The binder covers a patch of D-alanine--poly(phosphoribitol) ligase subunit 2 where hydrophobic side chains from a helix and neighbouring loops lie among acidic residues.

Target sequence: MEKLLEILNDIQPDADYETCTTLIDDEVLDSFAILSIVGELEEAFDIEITPVDIVPENFNSAQALWDMVQRLQEA

Starting minibinder, 78 residues: PSPEEIRQRRLRHLKALIYQAVKLEVENLMRKYDDKEIGIEKVKNVMKKFMNAAPDDPIELKRFLRDLRREAVRVIRQ

Structure prediction before any mutation:
């Protein structure tokens, strides 16, 4: 999870990833940020993120993103 | 799989990710503009047109995303 937070802060430093649960809903992450996050996560964790994974439920919080990464690592 | 098959799979994957990411952002933006039904149809047409013309080069795809997003936002803001 530490690496995930490093990636998020590198791409969008203005968010409070400890508390924010509306990263998508409040437009904290735009399409550029989403794609950058996806690319960095795929490389860092050797996973494949698919279009069905790009939904607010998975991107609205750092915890949701981490849960998605762990699920994909098991696939 | 051959190197060319891997490249084509990666390109299709990247194009699908771009489409979904832009769609998510545009849908959030449309909530702010009261002309939601007309805006959605116009954006779908723009996205279809751009996806049909998407380049095979990853660097050019990132520029394509920027252009697609800009055009979609412009259509909504009209």
């Amino acid at each position: 999870m530490e690496k995930l937070l490093e990636i998020l802060n590198d791409i969008q430093p203005d968010a409070d990833y400890e508390t924010c649960t509306t990263l998508i809903d409040d437009e904290v992450l735009d399409s550029f940020a989403i794609l950058s996050i996806v690319g960095e996560l795929e490389e860092a964790f050797d996973i494949e993120i698919t279009p069905v994974d790009i939904v607010p439920e998975n991107f609205n919080s750092a915890q949701a993103l981490w849960d998605m990464v762990q699920r994909l690592q098991e696939a | 799989p051959s190197p060319e098959e891997i490249r084509q799979r990666r390109l299709r994957h990247l194009k699908a990710l771009i489409y979904q990411a832009v769609k998510l952002e545009v849908e959030n933006l449309m909530r702010k503009y009261d002309d939601k039904e007309i805006g959605i149809e116009k954006v779908k047409n723009v996205m279809k047109k751009f996806m049909n013309a998407a380049p095979d080069d990853p660097i050019e795809l990132k520029r394509f995303l920027r252009d697609l997003r800009r055009e979609a936002v412009r259509v909504i803001r009209q």

On the binder's first helix, Leu17, Ile18, Ala21 and Leu24 meet a largely nonpolar surface that includes target Ile34, Leu35, Pro51 and Ile54. Flanking them, binder His13 and Glu25 form hydrogen bonds, while the third helix reaches target Phe32. All structures and binding effects here are computed predictions, not laboratory measurements. Each step mutates the template, the best binder so far.

## Step 1: Arg69

R69Q leaves predicted binding essentially unchanged and is not kept. The arginine rests against target Phe32, whereas glutamine only grazes it, Asp30 and Ser31, suggesting that the original contact contributes little.

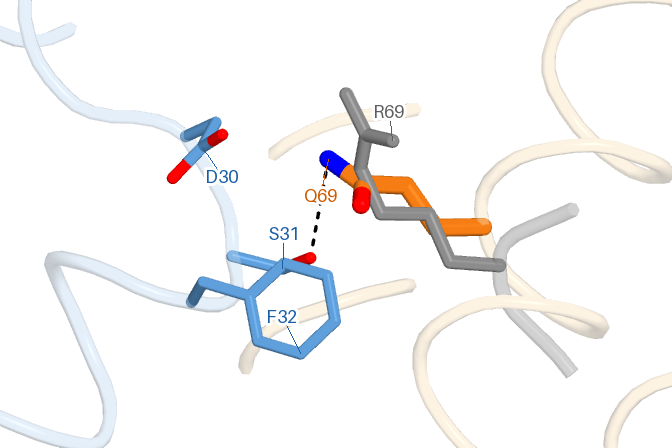
R69Q with target Asp30, Ser31 and Phe32, showing the old side chain in gray, the new in orange and target residues in blue. Only one of the repeated predictions is pictured each time, with dashes for its possible hydrogen bonds; the description keeps to bonds found in a majority of the models.

## Step 2: Leu17 and Arg69

With L17E and R69Q, predicted affinity falls sharply. Binder Leu17 lies against target Thr50, Pro51 and Ile54, but the variant cannot be placed reliably. Since R69Q alone is neutral, the likely cause is a charge entering this largely nonpolar site.

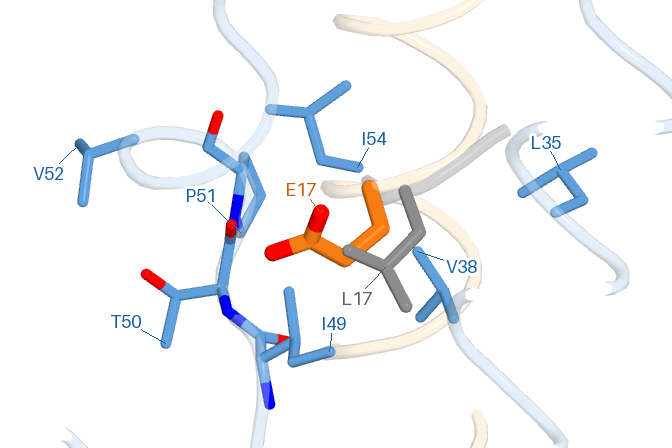
L17E, overlaid on the earlier pose, with target Leu35, Val38, Ile49, Thr50, Pro51 and Ile54.

## Step 3: His13 and Leu17

The pair H13Y and L17R ranks far lower. In the template, binder His13 hydrogen-bonds to target Glu42 and the Ile49 backbone; the variant has no dependable binding mode. Disrupting those bonds, putting a charge in place of Leu17, or both could be responsible.

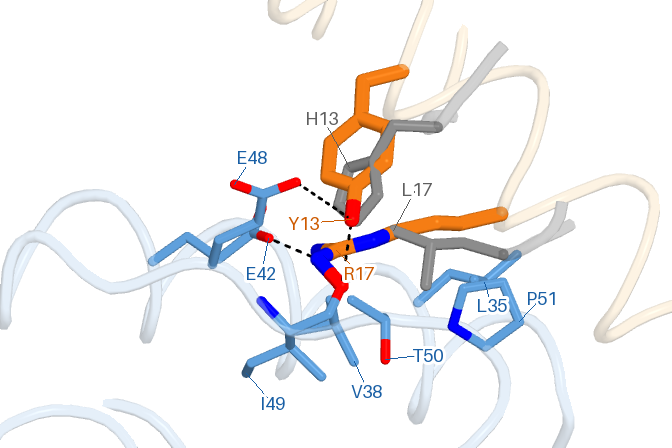
H13Y and L17R with target Leu35, Val38, Glu42 and Glu48 through Pro51.

## Step 4: Asp57

D57E makes predicted binding much stronger, and the variant becomes the template. Neither acid at this loop position touches the target consistently. Elsewhere, binder Tyr33 gains a hydrogen bond to target Glu27, and binder Leu24 reaches target Ile54. Binder His13 loses its bond to target Glu42, and binder Leu65 and Arg69 leave target Phe32. The extra methylene presumably acts indirectly.

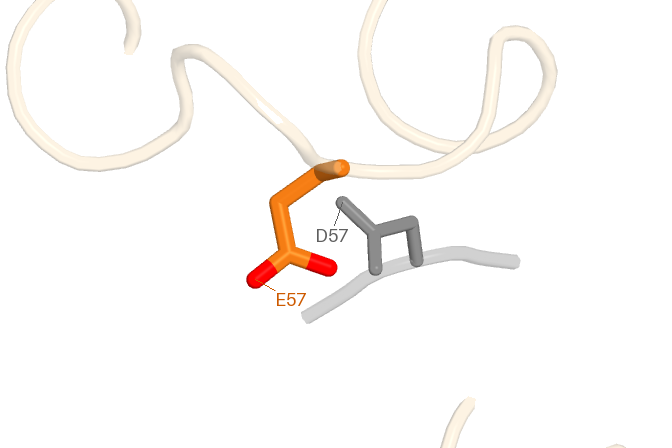
D57E, with no target residue close enough to draw.

## Step 5: Leu11 and Asn52

Together, L11A and N52K are expected to hurt binding badly. Neither position holds a target contact before or after, yet binder Tyr33 and Lys42 both let go of target Glu27. The mutations' separate contributions are unknown.

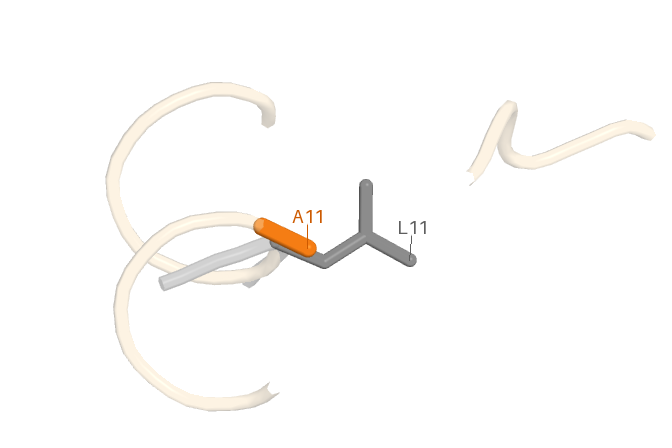
L11A, with no target residue nearby.

## Step 6: Asn28

N28V is predicted to diminish binding greatly. Asparagine hydrogen-bonds to the backbone of target Ile24, whereas valine merely leans on target Asp25. Losing the amide probably matters, and binder Tyr33 also loses its bond to target Glu27.

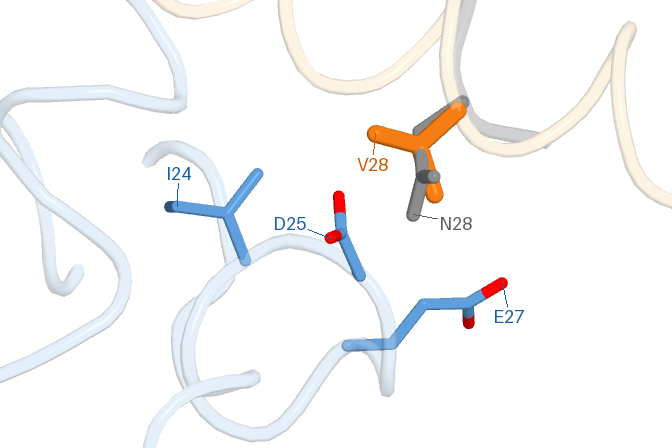
N28V with target Ile24, Asp25 and Glu27.

## Step 7: Arg10

Predicted binding is weaker with R10K. The charge is conserved and neither side chain engages the target. On the binder's second helix, however, Lys42 loses contact with target Glu27, and Val46 with target Asp30 and Ser31, suggesting an indirect effect.

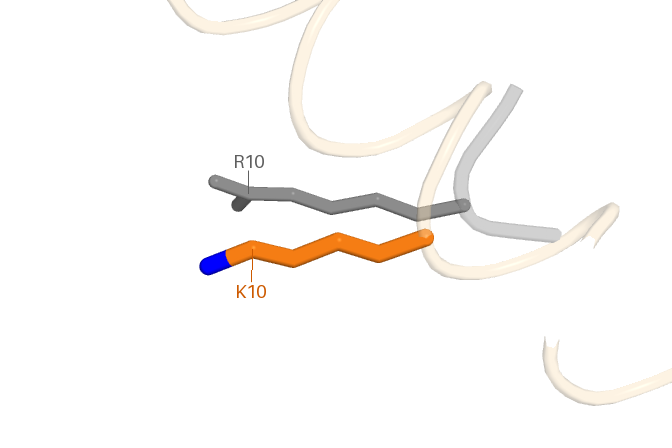
R10K, with no target residue in drawing range.

## Step 8: Arg69

R69K ranks lower. In this template neither arginine nor lysine maintains a target contact, so the interface offers no explanation.

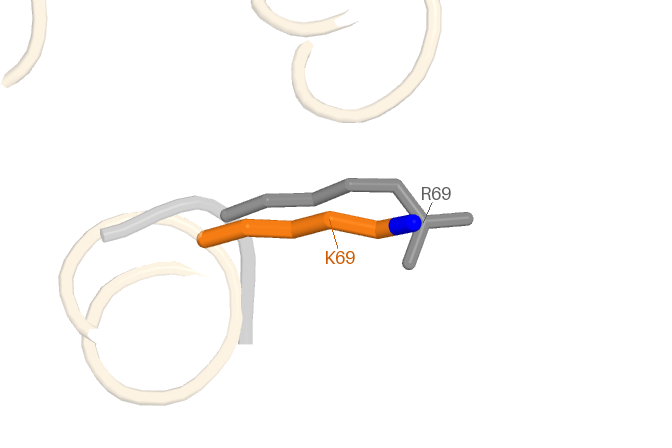
R69K, with no target residue nearby.

## Step 9: Leu17

L17I lowers predicted affinity steeply. Both isomers touch target Leu35, Thr50 and Ile54, but isoleucine trades Pro51 for Val38, and binder Tyr33 and Lys42 lose contact with target Glu27. Branching closer to the backbone may spoil the fit even though hydrophobicity is preserved.

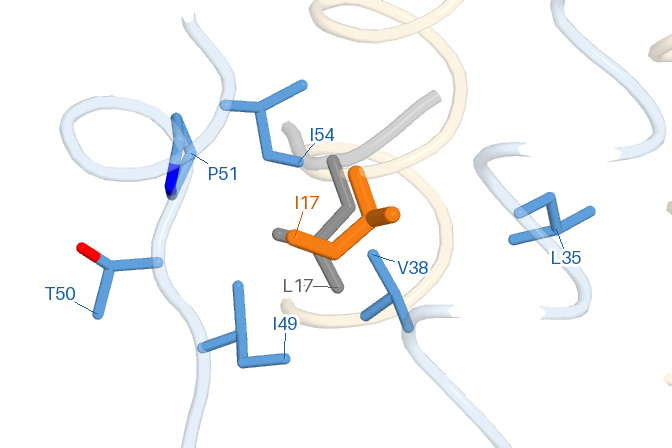
L17I with target Leu35, Val38, Ile49, Thr50, Pro51 and Ile54.

## Step 10: Leu24

L24V is expected to hurt binding. Leucine spans target Ile24, Ile54, Val55 and Pro56, while valine retains only Ile54 and Pro56. It appears too short to fill the space between these loops.

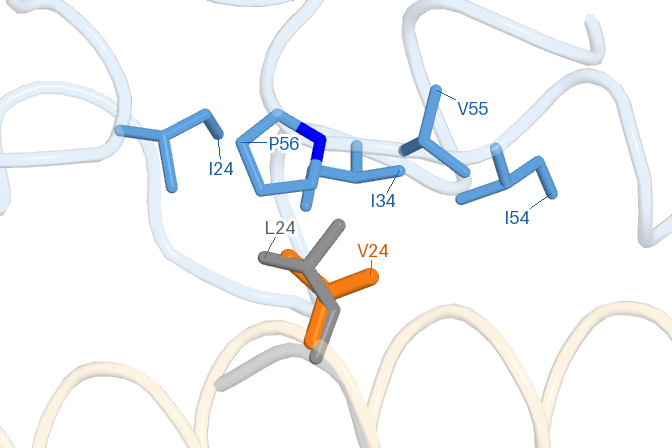
L24V with target Ile24, Ile34, Ile54, Val55 and Pro56.

## Step 11: Arg66 and Val73

Predicted affinity rises with R66D and V73L, and both join the template. Neither third-helix position has a lasting target contact before or after, although binder His13 regains its hydrogen bond to target Glu42. The benefit seems indirect and cannot be assigned to either mutation.

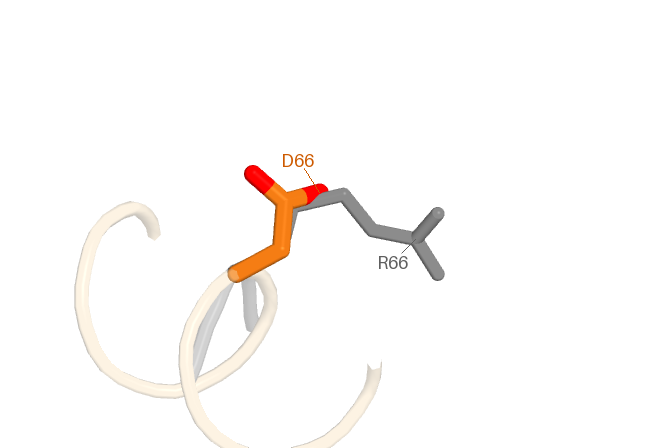
R66D, with no target residue close enough to show.

## Step 12: Glu25

E25M gives much weaker predicted binding. The glutamate hydrogen-bonds to both the side chain and backbone of target Ser31. Methionine stays against target Asp30 and Ser31 and adds Ile34, but the extra packing apparently cannot replace those bonds.

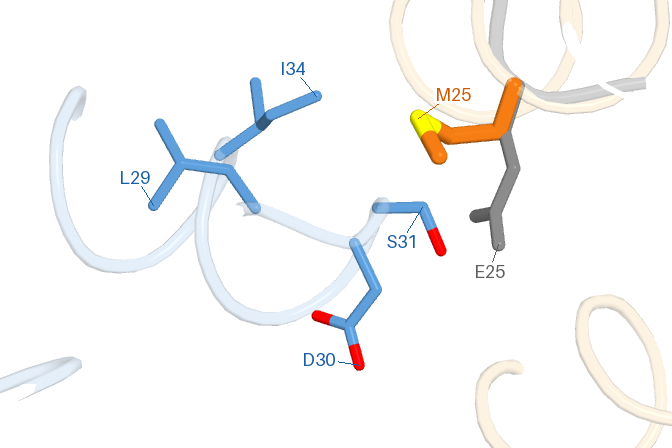
E25M with target Leu29, Asp30, Ser31 and Ile34.

## Step 13: Glu25 and Arg69

Combining E25M with R69K ranks far lower, and the modelled complex is too uncertain to read. Each mutation is unfavorable separately, and removing the bonds to target Ser31 probably contributes again.

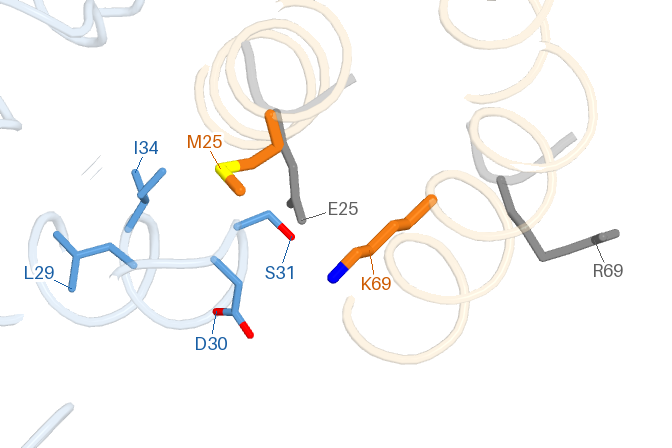
The E25M and R69K variant with target Leu29, Asp30, Ser31 and Ile34.

## Step 14: Glu25

With E25R, predicted affinity falls a long way, and no trustworthy placement emerges. Although target Glu27 and Asp30 offer negative charge nearby, arginine cannot accept hydrogen bonds from target Ser31 as glutamate can, which may explain the loss.

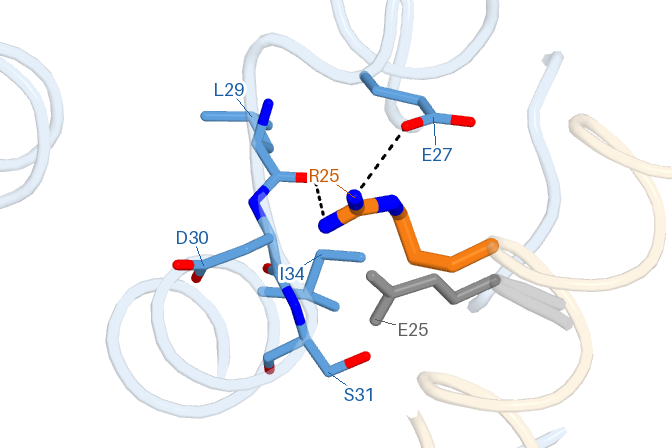
E25R with target Glu27, Leu29, Asp30, Ser31 and Ile34.

## Step 15: Glu25

E25Q is predicted to diminish binding severely. Glutamine preserves the hydrogen bonds to target Ser31, though binder His13 loses its bond to target Glu42. Charge may be the difference: Ser31 begins a target helix, where exposed backbone amides favor a carboxylate over a neutral acceptor.

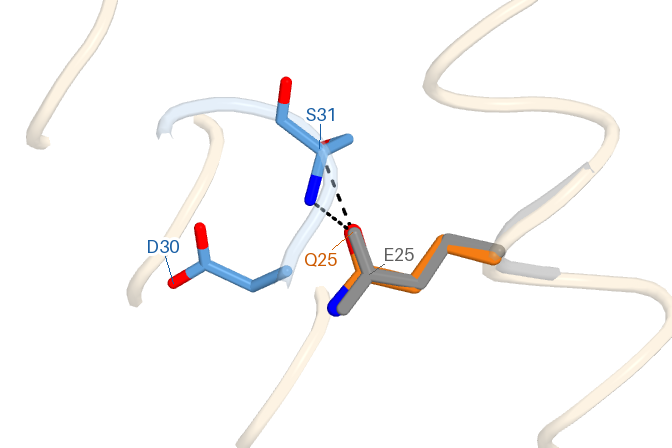
E25Q with target Asp30 and Ser31.

## Step 16: Ala16

A16F ranks lower. Alanine and phenylalanine both just brush target Pro51, so the ring adds little contact. Binder Ala21 replaces Leu17 against target Leu35, but the contacts do not clearly explain the decline.

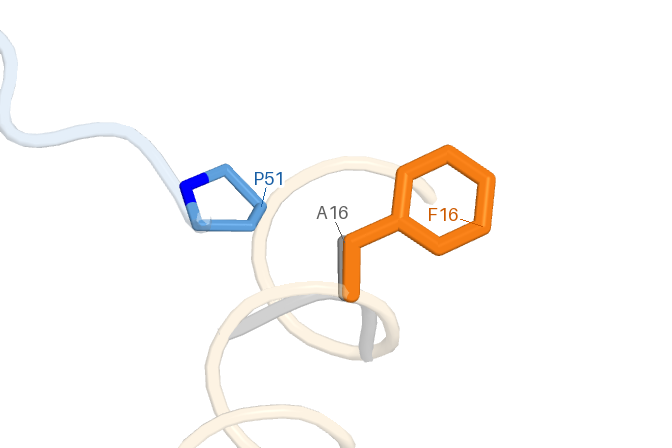
A16F with target Pro51.

## Step 17: Leu24 and Tyr33

L24F with Y33E makes predicted binding far weaker. Phenylalanine keeps leucine's contacts and adds target Ile24 and Ile34, while glutamate gives up tyrosine's hydrogen bond and packing with target Glu27. Crowding by the ring and repulsion between the acids are both plausible, and neither is isolated.

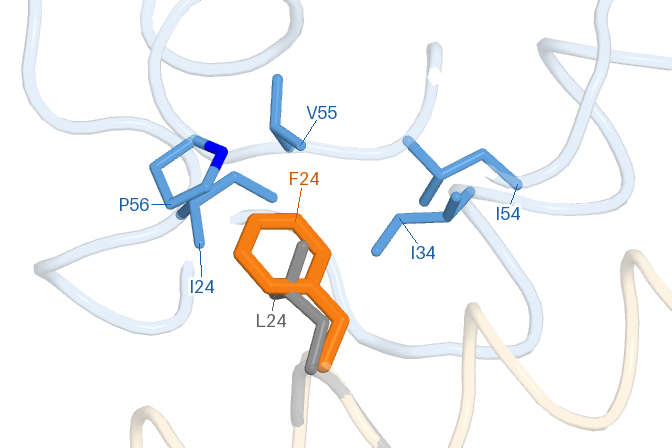
L24F with target Ile24, Ile34, Ile54, Val55 and Pro56.

## Step 18: Phe50

F50H is predicted to boost binding and is kept. Like phenylalanine, histidine at this second-helix position sits against target Ser31, Phe32 and Leu35, but it also hydrogen-bonds to Ser31. A polar ring seems to suit this mixed surface.

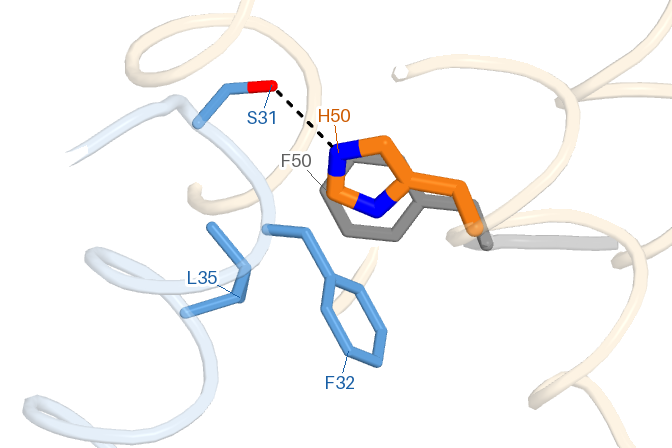
F50H with target Ser31, Phe32 and Leu35.

## The resulting design

The best design carries F50H, D57E, R66D and V73L and ranks far higher than the start.

Final sequence: PSPEEIRQRRLRHLKALIYQAVKLEVENLMRKYDDKEIGIEKVKNVMKKHMNAAPDEPIELKRFLDDLRREALRVIRQ

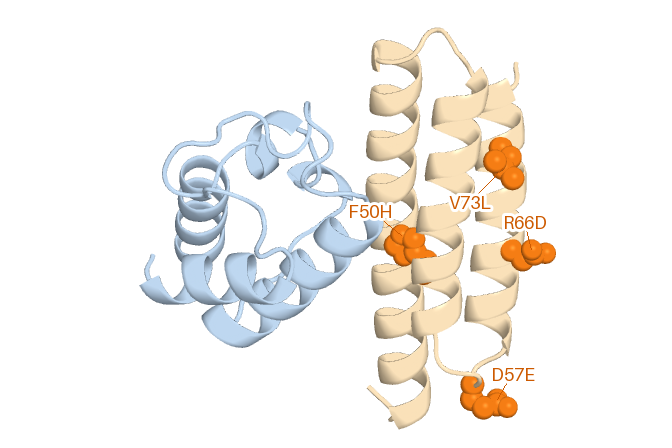
The final complex, with the target pale blue, the binder pale orange and the mutated side chains as orange spheres.

The predictions favor a closely fitted nonpolar core on the binder's first helix: leucine at 17 against target Pro51 and Ile54, and leucine at 24 between target Ile24 and Pro56. Around it they favor polar partners, namely binder Glu25 and His50 for target Ser31, and binder Asn28 for the target Ile24 backbone. Binder His13 bonds to target Glu42, and binder Lys32, Tyr33 and Lys42 engage target Glu27, although none is mutated alone. Away from the interface, the binder fares better with Glu57, with Asp66 and Leu73 together, and with arginine rather than lysine at 10 and 69.

The changes to avoid, by these predictions, are charge or β-branching at binder position 17, valine at 24 or 28, a bulky ring at 16, and loss of the carboxylate at 25.